# Reshaping a minibinder's sheet against an 8-oxo-dGTP diphosphatase

The starting design was a 91-residue minibinder that laid its five-stranded sheet against an 8-oxo-dGTP diphosphatase from Actinomycetes.

Target sequence: MPTREEPAGPGLVVAAAVFRAGRLLAAQRSYPPALRGQWELPGGKVEPGEEPVAGLARELREELGLAIRIGEEVRPPDAGEKPGWPILGGRRMRVWLAAPLSEATPGDDHLAVRWVGPGEWQELAWLAPNVPIVAAAFAQQPPGGG

Starting binder: MFKMYEKQIKVTSDEVLELFDVLREKAKKNGLSIRESSGSIMIRNDGYLLFMFVDDDVLYVYILKTNSGRLKIFSNAKDFRDLFDFFIDLV

Predicted structure:
Amino acid sequence: MPTREEPAGPGLVVAAAVFRAGRLLAAQRSYPPALRGQWELPGGKVEPGEEPVAGLARELREELGLAIRIGEEVRPPDAGEKPGWPILGGRRMRVWLAAPLSEATPGDDHLAVRWVGPGEWQELAWLAPNVPIVAAAFAQQPPGGG
Amino acid sequence: MFKMYEKQIKVTSDEVLELFDVLREKAKKNGLSIRESSGSIMIRNDGYLLFMFVDDDVLYVYILKTNSGRLKIFSNAKDFRDLFDFFIDLV
Repeated sequence: MPTREEPAGPGLVVAAAVFRAGRLLAAQRSYPPALRGQWELPGGKVEPGEEPVAGLARELREELGLAIRIGEEVRPPDAGEKPGWPILGGRRMRVWLAAPLSEATPGDDHLAVRWVGPGEWQELAWLAPNVPIVAAAFAQQPPGGG
Repeated sequence: MFKMYEKQIKVTSDEVLELFDVLREKAKKNGLSIRESSGSIMIRNDGYLLFMFVDDDVLYVYILKTNSGRLKIFSNAKDFRDLFDFFIDLV
């Protein structure tokens, strides 16, 4: 007899493009060994029953001690069938612009944090799926930063 | 104004390796900035970025306008080689 019940699909990942004076917050991963040293937009998995933006606020506080004001979502250009941006492992990531309300301090999940400008962010070794997202985030942030 | 072209293509590992070899050679011949990581490739010209990454059997292809208000239309590309030739013509 075939079983009809398969485990539900992938959990939603959320991340923030946090801008301060036109510079984006990048966080350098400490784990797993294969990804150690690569840079990412800080965030994490949404818990069951948790609203995406509530999960985002929780993750940034847990990982970086960082309080944020969450702004507009940064959506992929073809905001079609599935929400968010494709990332590794068949998962999707939704991203929001944000502003810092406190200082960012790396916890155990990150080796470092860095504020990068529009002329320098491409020099970092980003997790590959984050690259188009970071480009979109810079294009969507209000002008005047630098 | 920012514009982004995105495409997802089902590929094998051998097809990705061949594609990246071709892109690397074309970028070198055209004097374009190129950066590679495991499973990804980035090629830049003045104002545009071609970026690809692989997850499982899917190749994600992005052409991103990074600086000017000018826009080129990318909707007529047929495969990844056509996308690169189109990208080169944007220079």

All structures and outcomes here came from computation rather than measurement, and real binding may differ.

The binder's Phe2, Met42, Phe51, Phe53, Tyr62 and Leu64 covered a hydrophobic helical stretch of the target, from Ala128 to Ala139. On one flank, binder Arg35 and Arg44 hydrogen-bonded around the target's Gln122 and Glu123. On the other, binder Met4, Tyr60 and Asp55 met the target's Pro77 and its segment from Trp85 to Gly90.

Each variant was compared with the template, the best design up to that point. Substituted residues always belong to the binder.

## 1. Positions 35, 40, 51 and 53

Asparagine in place of Arg35, aspartate in place of Ser40, leucine in place of Phe51 and threonine in place of Phe53 likely weakened binding greatly, according to the model. The variant could not be placed reliably. Losing both rings over the target's Ala128, along with the arginine's reach, may have removed too much support.

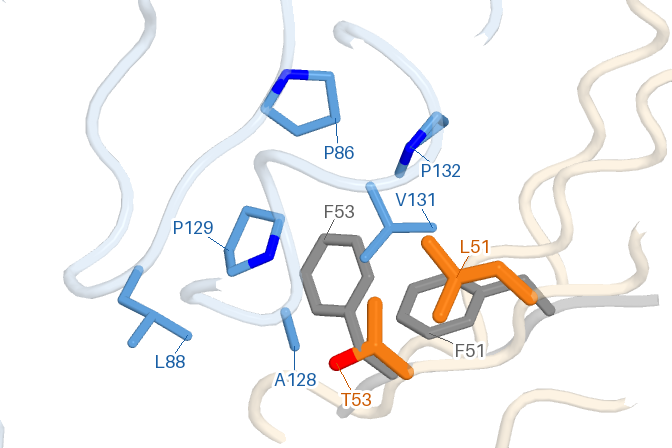
Leucine for Phe51 and threonine for Phe53, overlaid on the template's pose near target Ala128, Pro129 and Pro132, with old side chains gray, new ones orange and target residues blue. These views use one predicted model apiece and draw its polar contacts as dashes; the text follows the consensus of the predictions, so the two can differ.

## 2. Positions 4, 35 and 64

With isoleucine in place of Met4, threonine in place of Arg35 and tyrosine in place of Leu64, predicted binding was severely compromised. No dependable pose emerged. Threonine was probably too short to reproduce the arginine's hydrogen bonds to the target backbone at Gln122 and Glu123.

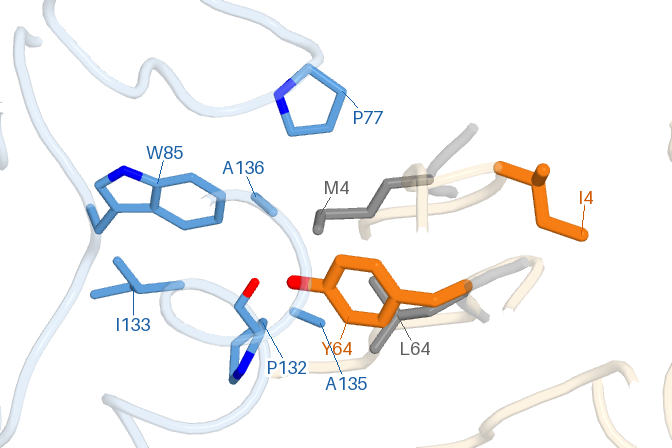
Isoleucine for Met4 and tyrosine for Leu64, overlaid on the template's pose near target Pro77, Trp85 and Ala135.

## 3. Positions 6, 49, 54 and 64

After aspartate in place of Glu6, methionine in place of Leu49, isoleucine in place of Val54 and lysine in place of Leu64, modelled binding moved downward. The pose was uncertain. Aspartate kept a negative charge where Glu6 had faced the target's Asp78, while lysine put a charge where leucine had covered the target's nonpolar Ala135.

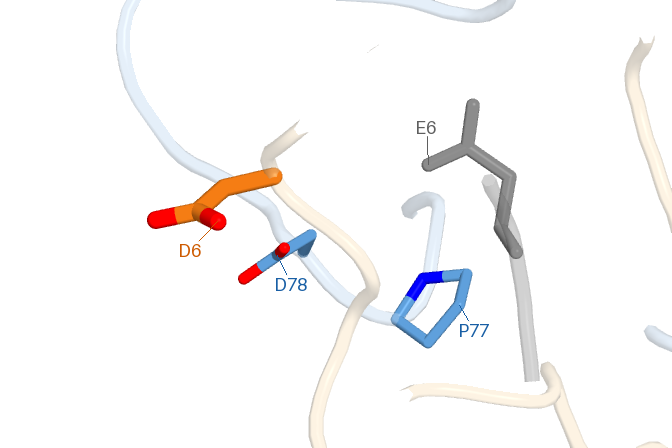
Aspartate for Glu6, overlaid on the template's pose beside target Pro77 and Asp78.

## 4. Positions 4, 35, 60 and 64

Our calculations indicated that tyrosine in place of Met4, lysine in place of Arg35, phenylalanine in place of Tyr60 and histidine in place of Leu64 strongly disfavored complex formation. With no trustworthy pose, the cause stayed open, though polar rings had replaced two flexible hydrophobic side chains that touched the target's helix.

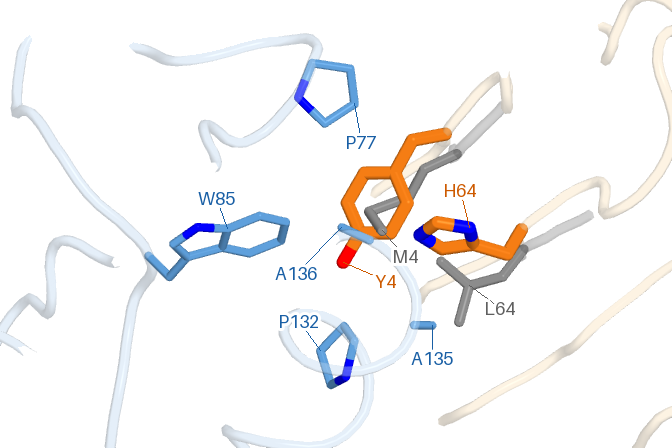
Tyrosine for Met4 and histidine for Leu64, near target Pro77, Pro132 and Ala135.

## 5. Positions 2, 64 and 66

The model suggested that isoleucine in place of Phe2, isoleucine in place of Leu64 and phenylalanine in place of Thr66 enhanced binding. Ile2 kept the target's Ala135 and Ala139 but gave up Ala136. Ile64 added the target's Pro132 to its Ala135 contact, and Phe66 grazed Ala135. Branched hydrocarbon side chains plausibly suited this nonpolar helix face. The variant became the template.

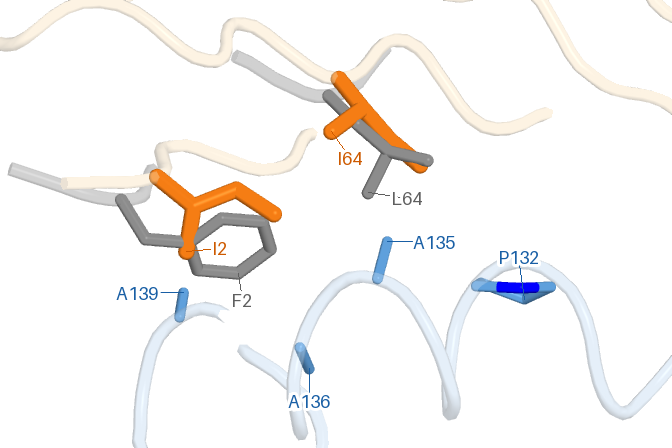
Isoleucines for Phe2 and Leu64, against target Pro132, Ala135, Ala136 and Ala139.

## 6. Positions 4, 44, 51 and 62

With glutamine in place of Met4, alanine in place of Arg44, tryptophan in place of Phe51 and threonine in place of Tyr62, expected binding suffered badly. The model found no convincing arrangement. Three of the replaced residues had rested against the target's Pro132, so polar or oversized replacements may have spoiled the fit around it.

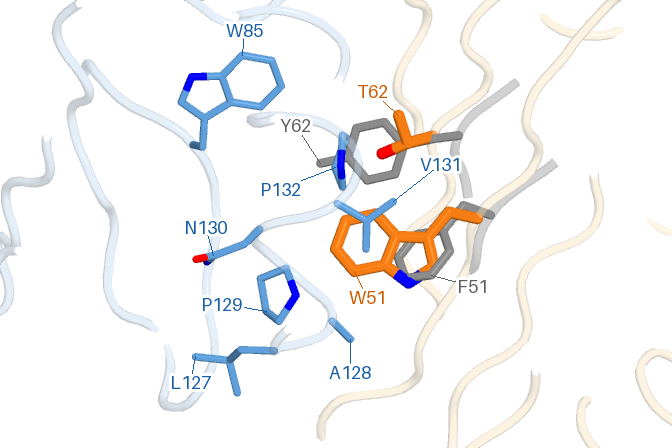
Tryptophan for Phe51 and threonine for Tyr62, overlaid on the template's pose near target Ala128, Val131 and Pro132.

## 7. Positions 2, 53, 60 and 62

Arginine in place of Ile2, tyrosine in place of Phe53, leucine in place of Tyr60 and phenylalanine in place of Tyr62 sent predicted binding sharply downward. The pose was unresolved. One suspect was the charged arginine, at a position that had faced the target's Ala135 and Ala139.

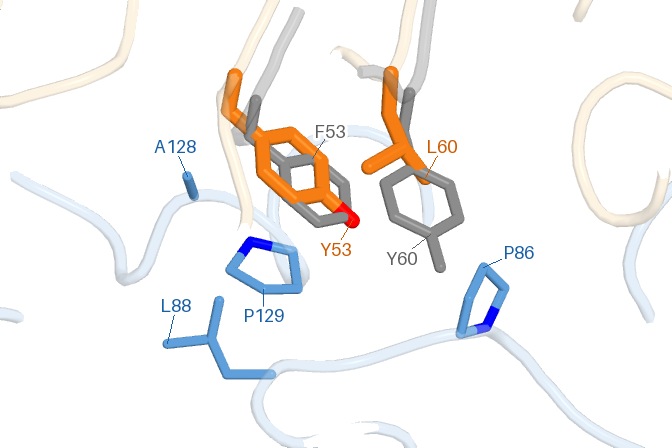
Tyrosine for Phe53 and leucine for Tyr60, near target Pro86, Leu88 and Pro129.

## 8. Positions 2, 35 and 62

In the calculations, methionine in place of Ile2, tyrosine in place of Arg35 and valine in place of Tyr62 heavily disfavored the complex. The binder shifted: Met2 moved to the target's Pro77 and Ala136, and Tyr35 met Gln122 rather than Glu123, while Val62 retained Pro132. Binder Glu6 gained a salt bridge to target Arg92, but binder Asp55 lost its hydrogen bond to the target's Gly90 backbone.

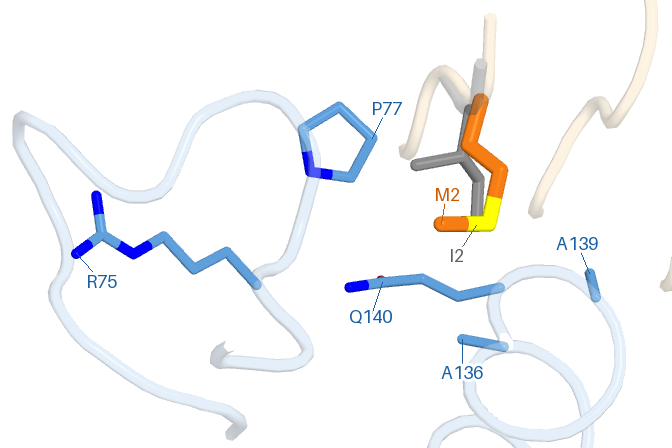
Methionine for Ile2 near target Pro77, Ala136 and Ala139, with the old binder overlaid on the new pose.

## 9. Positions 8, 51, 53 and 83

By the model's account, glutamate in place of Gln8, valine in place of Phe51, tyrosine in place of Phe53 and isoleucine in place of Leu83 likely diminished binding. Val51 kept the target's Val131 but lost Ala128 and Pro132. Tyr53 traded contact with the target's Leu88 for a hydrogen bond to the Pro86 backbone, perhaps a poor exchange. Neither Glu8 nor Ile83 touched the target steadily.

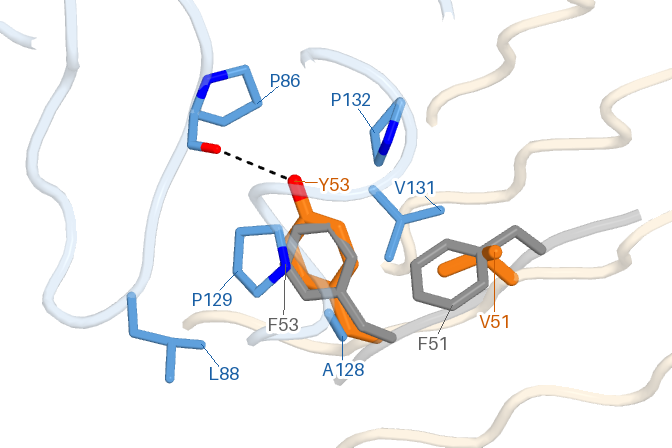
Tyrosine for Phe53 and valine for Phe51, near target Pro86, Leu88 and Val131.

## 10. Positions 4, 6, 53 and 62

Given phenylalanine in place of Met4, tryptophan in place of Glu6, isoleucine in place of Phe53 and methionine in place of Tyr62, predicted binding was compromised. The pose shifted, with Trp6 spreading over the target's Pro76 to Asp78, Trp85 and Pro86. Met62 held the target's Pro132, but Phe4 left it and Ile53 left Ala128 and Pro129. The new surface apparently came at the expense of the helix.

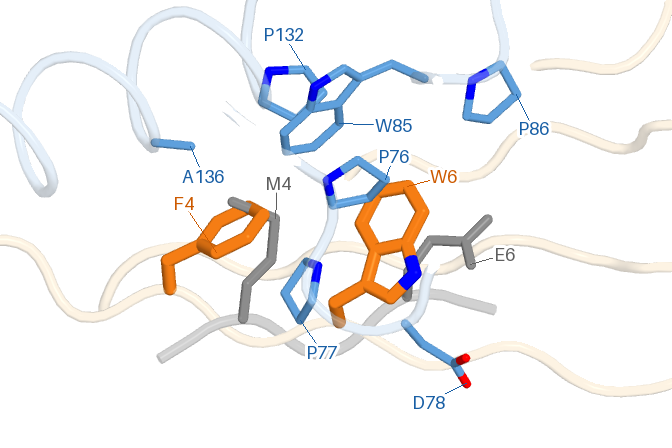
Phenylalanine for Met4 and tryptophan for Glu6, near target Pro77, Asp78, Trp85 and Ala136.

## 11. Positions 6, 37, 51 and 60

With glutamine in place of Glu6, glycine in place of Ser37, valine in place of Phe51 and phenylalanine in place of Tyr60, modelled binding moved steeply upward. Gln6 brushed the target's Pro77 and Asp78 without carrying a like charge, which may have helped. Val51 touched the target's Val131, Phe60 kept Pro86, and Gly37 made no lasting contact. Binder Asp55 also settled against target Gly89. These modest changes did not fully explain so large a gain. All four substitutions entered the template.

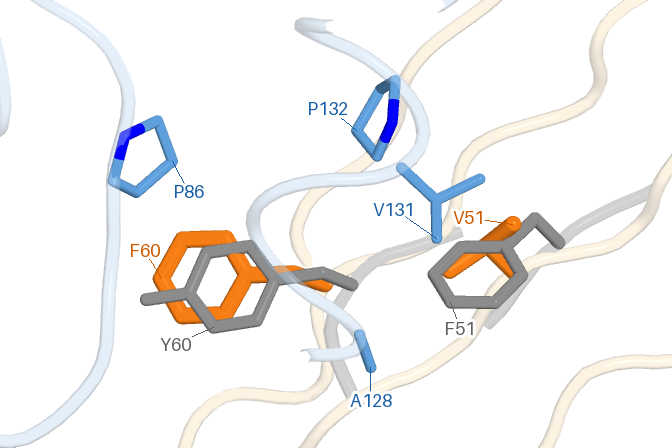
Valine for Phe51 and phenylalanine for Tyr60, near target Pro86, Val131 and Pro132.

## 12. Positions 4, 42, 49 and 89

The calculations indicated that isoleucine in place of Met4, glutamine in place of Met42, tyrosine in place of Leu49 and serine in place of Asp89 favored complex formation. Ile4 kept the target's Pro77 and exchanged Trp85 and Pro132 for Ala135 and Ala136. Gln42 left the target's Val131, touching Ala128 and hydrogen-bonding to the Trp126 backbone. Tyr49's broad ring lay against the target's Trp121, Gln122 and Val131, which leucine had only skimmed. Ser89 stayed clear of the interface. This became the template.

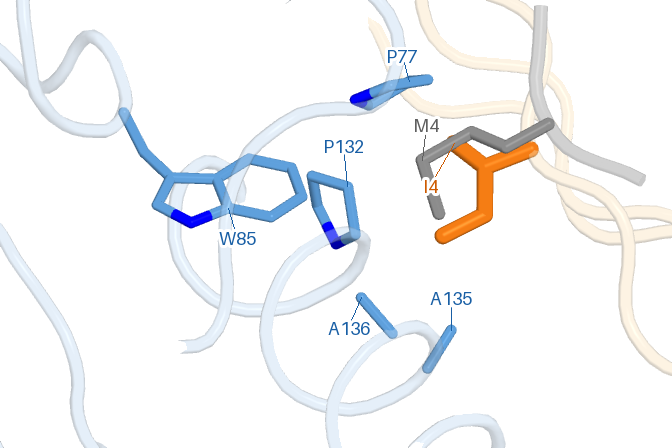
Isoleucine for Met4, among target Pro77, Trp85, Pro132, Ala135 and Ala136.

## 13. Positions 4, 42, 52 and 64

Serine in place of Ile4, glutamate in place of Gln42, valine in place of Met52 and valine in place of Ile64 likely diminished binding greatly, in the model's view. Ser4 lost the target's Ala135 and Ala136, and Val64 lost Val131 and Ala135, suggesting that both were too small. Glu42 dropped the hydrogen bond to target Trp126, and position 52 lost its faint touch on the target.

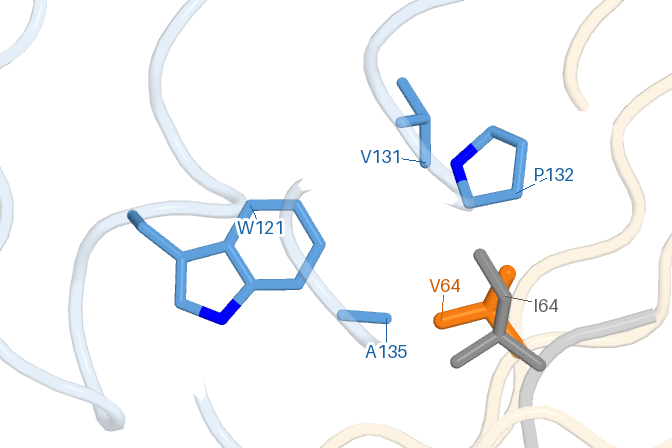
Valine for Ile64, near target Val131, Pro132 and Ala135.

## 14. Positions 2, 53 and 60

With leucine in place of Ile2, tyrosine in place of Phe53 and leucine in place of Phe60, expected binding was impaired. Leu2 only skimmed the target's Ala135 and Ala139, while Leu60 retained Pro86. Tyr53 again hydrogen-bonded to the target's Pro86 backbone, this time keeping Leu88. The contacts offered no clear explanation.

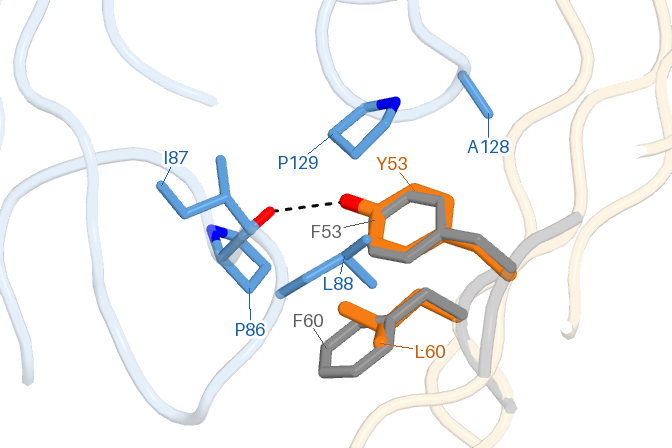
Tyrosine for Phe53 and leucine for Phe60, near target Pro86, Ile87 and Leu88.

## 15. Positions 35, 40, 52 and 60

After lysine in place of Arg35, lysine in place of Ser40, phenylalanine in place of Met52 and glutamine in place of Phe60, predicted binding fell steeply. Lys35 loosened the contact with the target's Ala125, and Phe52 had no steady partner. Lys40 met the target's Ala128 and Gln60 met Pro86, bringing charged or polar groups to surfaces that probably preferred hydrocarbon.

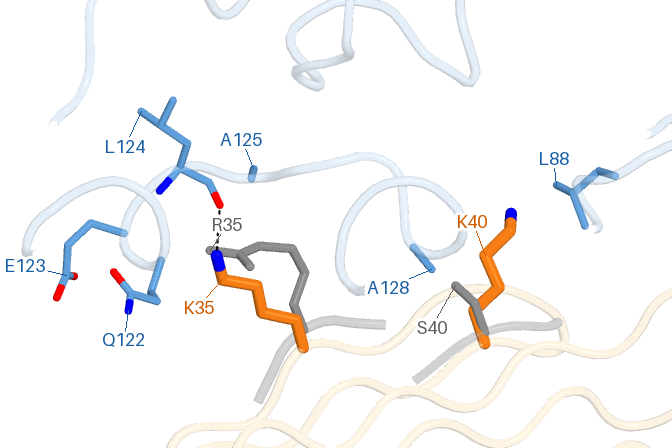
Lysines for Arg35 and Ser40, near target Glu123, Ala125 and Ala128.

## 16. Positions 6, 44 and 64

Our calculations showed arginine in place of Gln6, glutamine in place of Arg44 and tyrosine in place of Ile64 strongly disfavoring the complex. Arg6 turned a hydrogen bond with the target's Asp78 into a salt bridge, and Gln44 bonded to the Gln122 backbone. However, Tyr64 lost the target's Val131 and Pro132, and binder Ile4 lost Pro77, Ala135 and Ala136. The polar gains seemingly could not repay the lost packing.

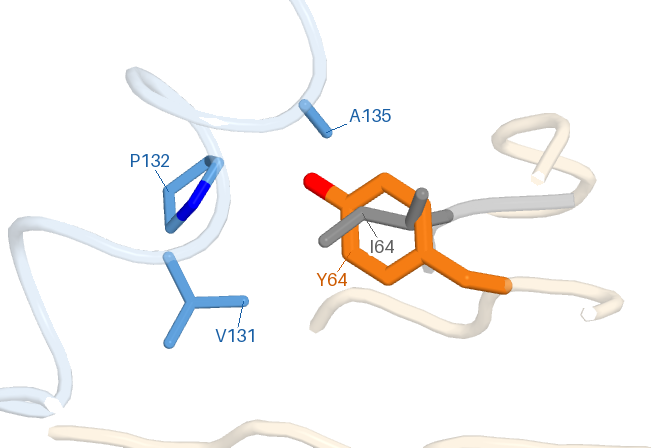
Tyrosine for Ile64, near target Val131, Pro132 and Ala135.

## 17. Positions 6, 42, 53 and 66

The model suggested that methionine in place of Gln6, glutamate in place of Gln42, methionine in place of Phe53 and methionine in place of Phe66 diminished binding. Met6 and Glu42, lacking amide donors, lost the hydrogen bonds to the target's Asp78 and Trp126. Met53 held only the target's Pro129, whereas the ring had also spanned Pro86, Leu88 and Ala128. Met66 preserved contact with the target's Trp121 and Gln122.

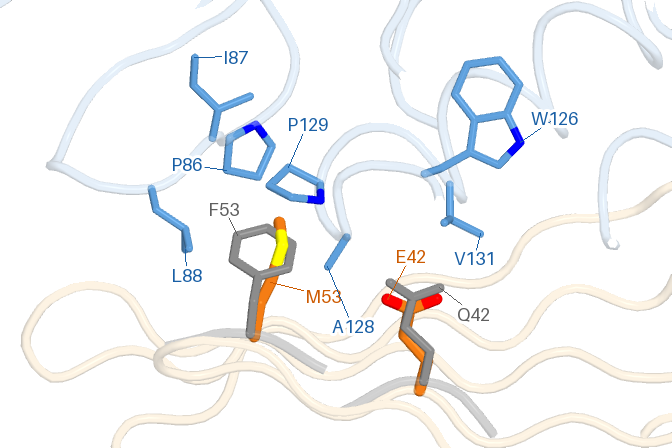
Methionine for Phe53 and glutamate for Gln42, near target Leu88, Trp126, Ala128 and Pro129.

## 18. Positions 2, 8, 64 and 66

With alanine in place of Ile2, histidine in place of Gln8, glutamate in place of Ile64 and alanine in place of Phe66, predicted binding was badly compromised. No reliable pose was found. The alanines removed hydrophobic bulk, and glutamate put a charge where isoleucine had met the target's Val131, Pro132 and Ala135, a likely mismatch.

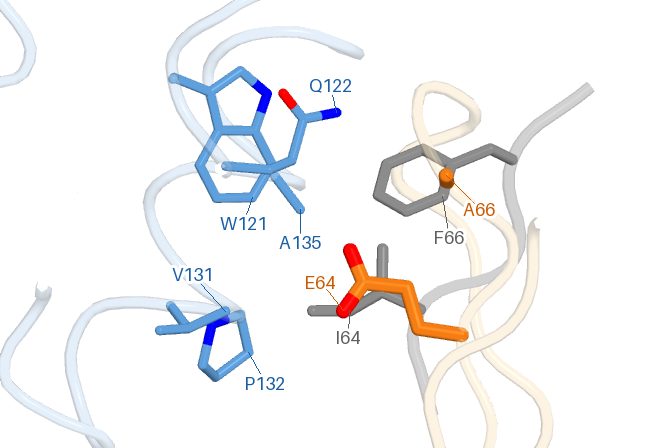
Glutamate for Ile64 and alanine for Phe66, overlaid on the template's pose near target Trp121, Val131 and Ala135.

## 19. Positions 4, 44, 55 and 66

Phenylalanine in place of Ile4, asparagine in place of Arg44, threonine in place of Asp55 and leucine in place of Phe66 moved modelled binding far downward. Phe4 exchanged the target's Ala135 for Pro132. Thr55 kept the backbone hydrogen bonds to target Gly89 and Gly90, adding one to Ile87. Asn44 lost the target's Gln122, and Leu66 only grazed Trp121 and Gln122, so that flank probably came loose.

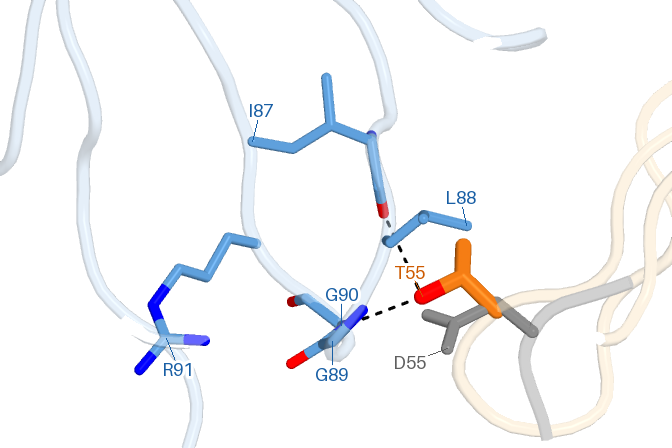
Threonine for Asp55, beside target Ile87, Leu88, Gly89 and Gly90.

## What the predictions favored

The best design was variant 12, which also carried the substitutions from variants 5 and 11. It was predicted to bind far better than the start, with a confidently modelled interface.

Final binder: MIKIYQKQIKVTSDEVLELFDVLREKAKKNGLSIREGSGSIQIRNDGYYLVMFVDDDVLFVYIIKFNSGRLKIFSNAKDFRDLFDFFISLV

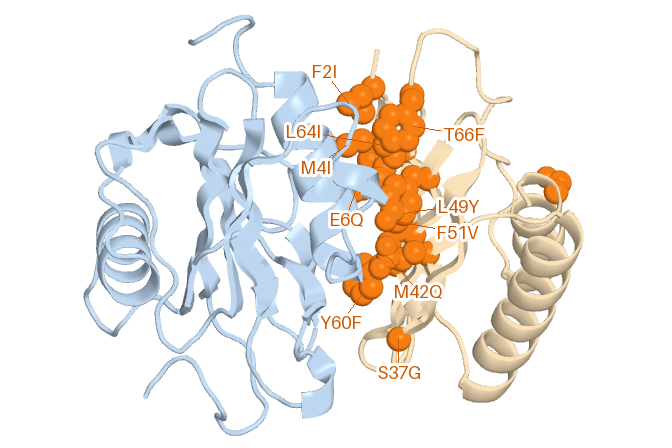
The final complex, with the target pale blue, the binder pale orange and side chains that differ from the start as orange spheres.

No substitution was tested alone, and Ile4, Val51 and Phe60 each appeared in both winning and losing variants, so these preferences were inferred from combinations.

The predictions favored branched hydrophobic side chains along the target's helix from Ala128 to Ala136: isoleucine at binder positions 2, 4 and 64, and valine at 51. Aromatic rings surrounded them, with Phe53 bridging the target's Leu88 and Pro129, Phe60 on Pro86, Tyr62 on Trp85 and Pro132, and Tyr49 and Phe66 on Trp121 and Gln122.

Around the rim, they favored neutral hydrogen-bond donors: binder Gln6 toward the target's Asp78 and Gln42 toward the Trp126 backbone. Binder Asp55 held the backbone of target Gly89 and Gly90, while the long Arg35 and Arg44 reached target Ala125 and Gln122.

The changes to avoid, by these predictions, were charged, aromatic or smaller residues at binder position 64, glutamate at 42, and replacement of Phe53, Tyr62, Arg35 or Arg44. Above all, they argued against giving up hydrophobic cover on the target's helix for a new salt bridge or extra surface elsewhere.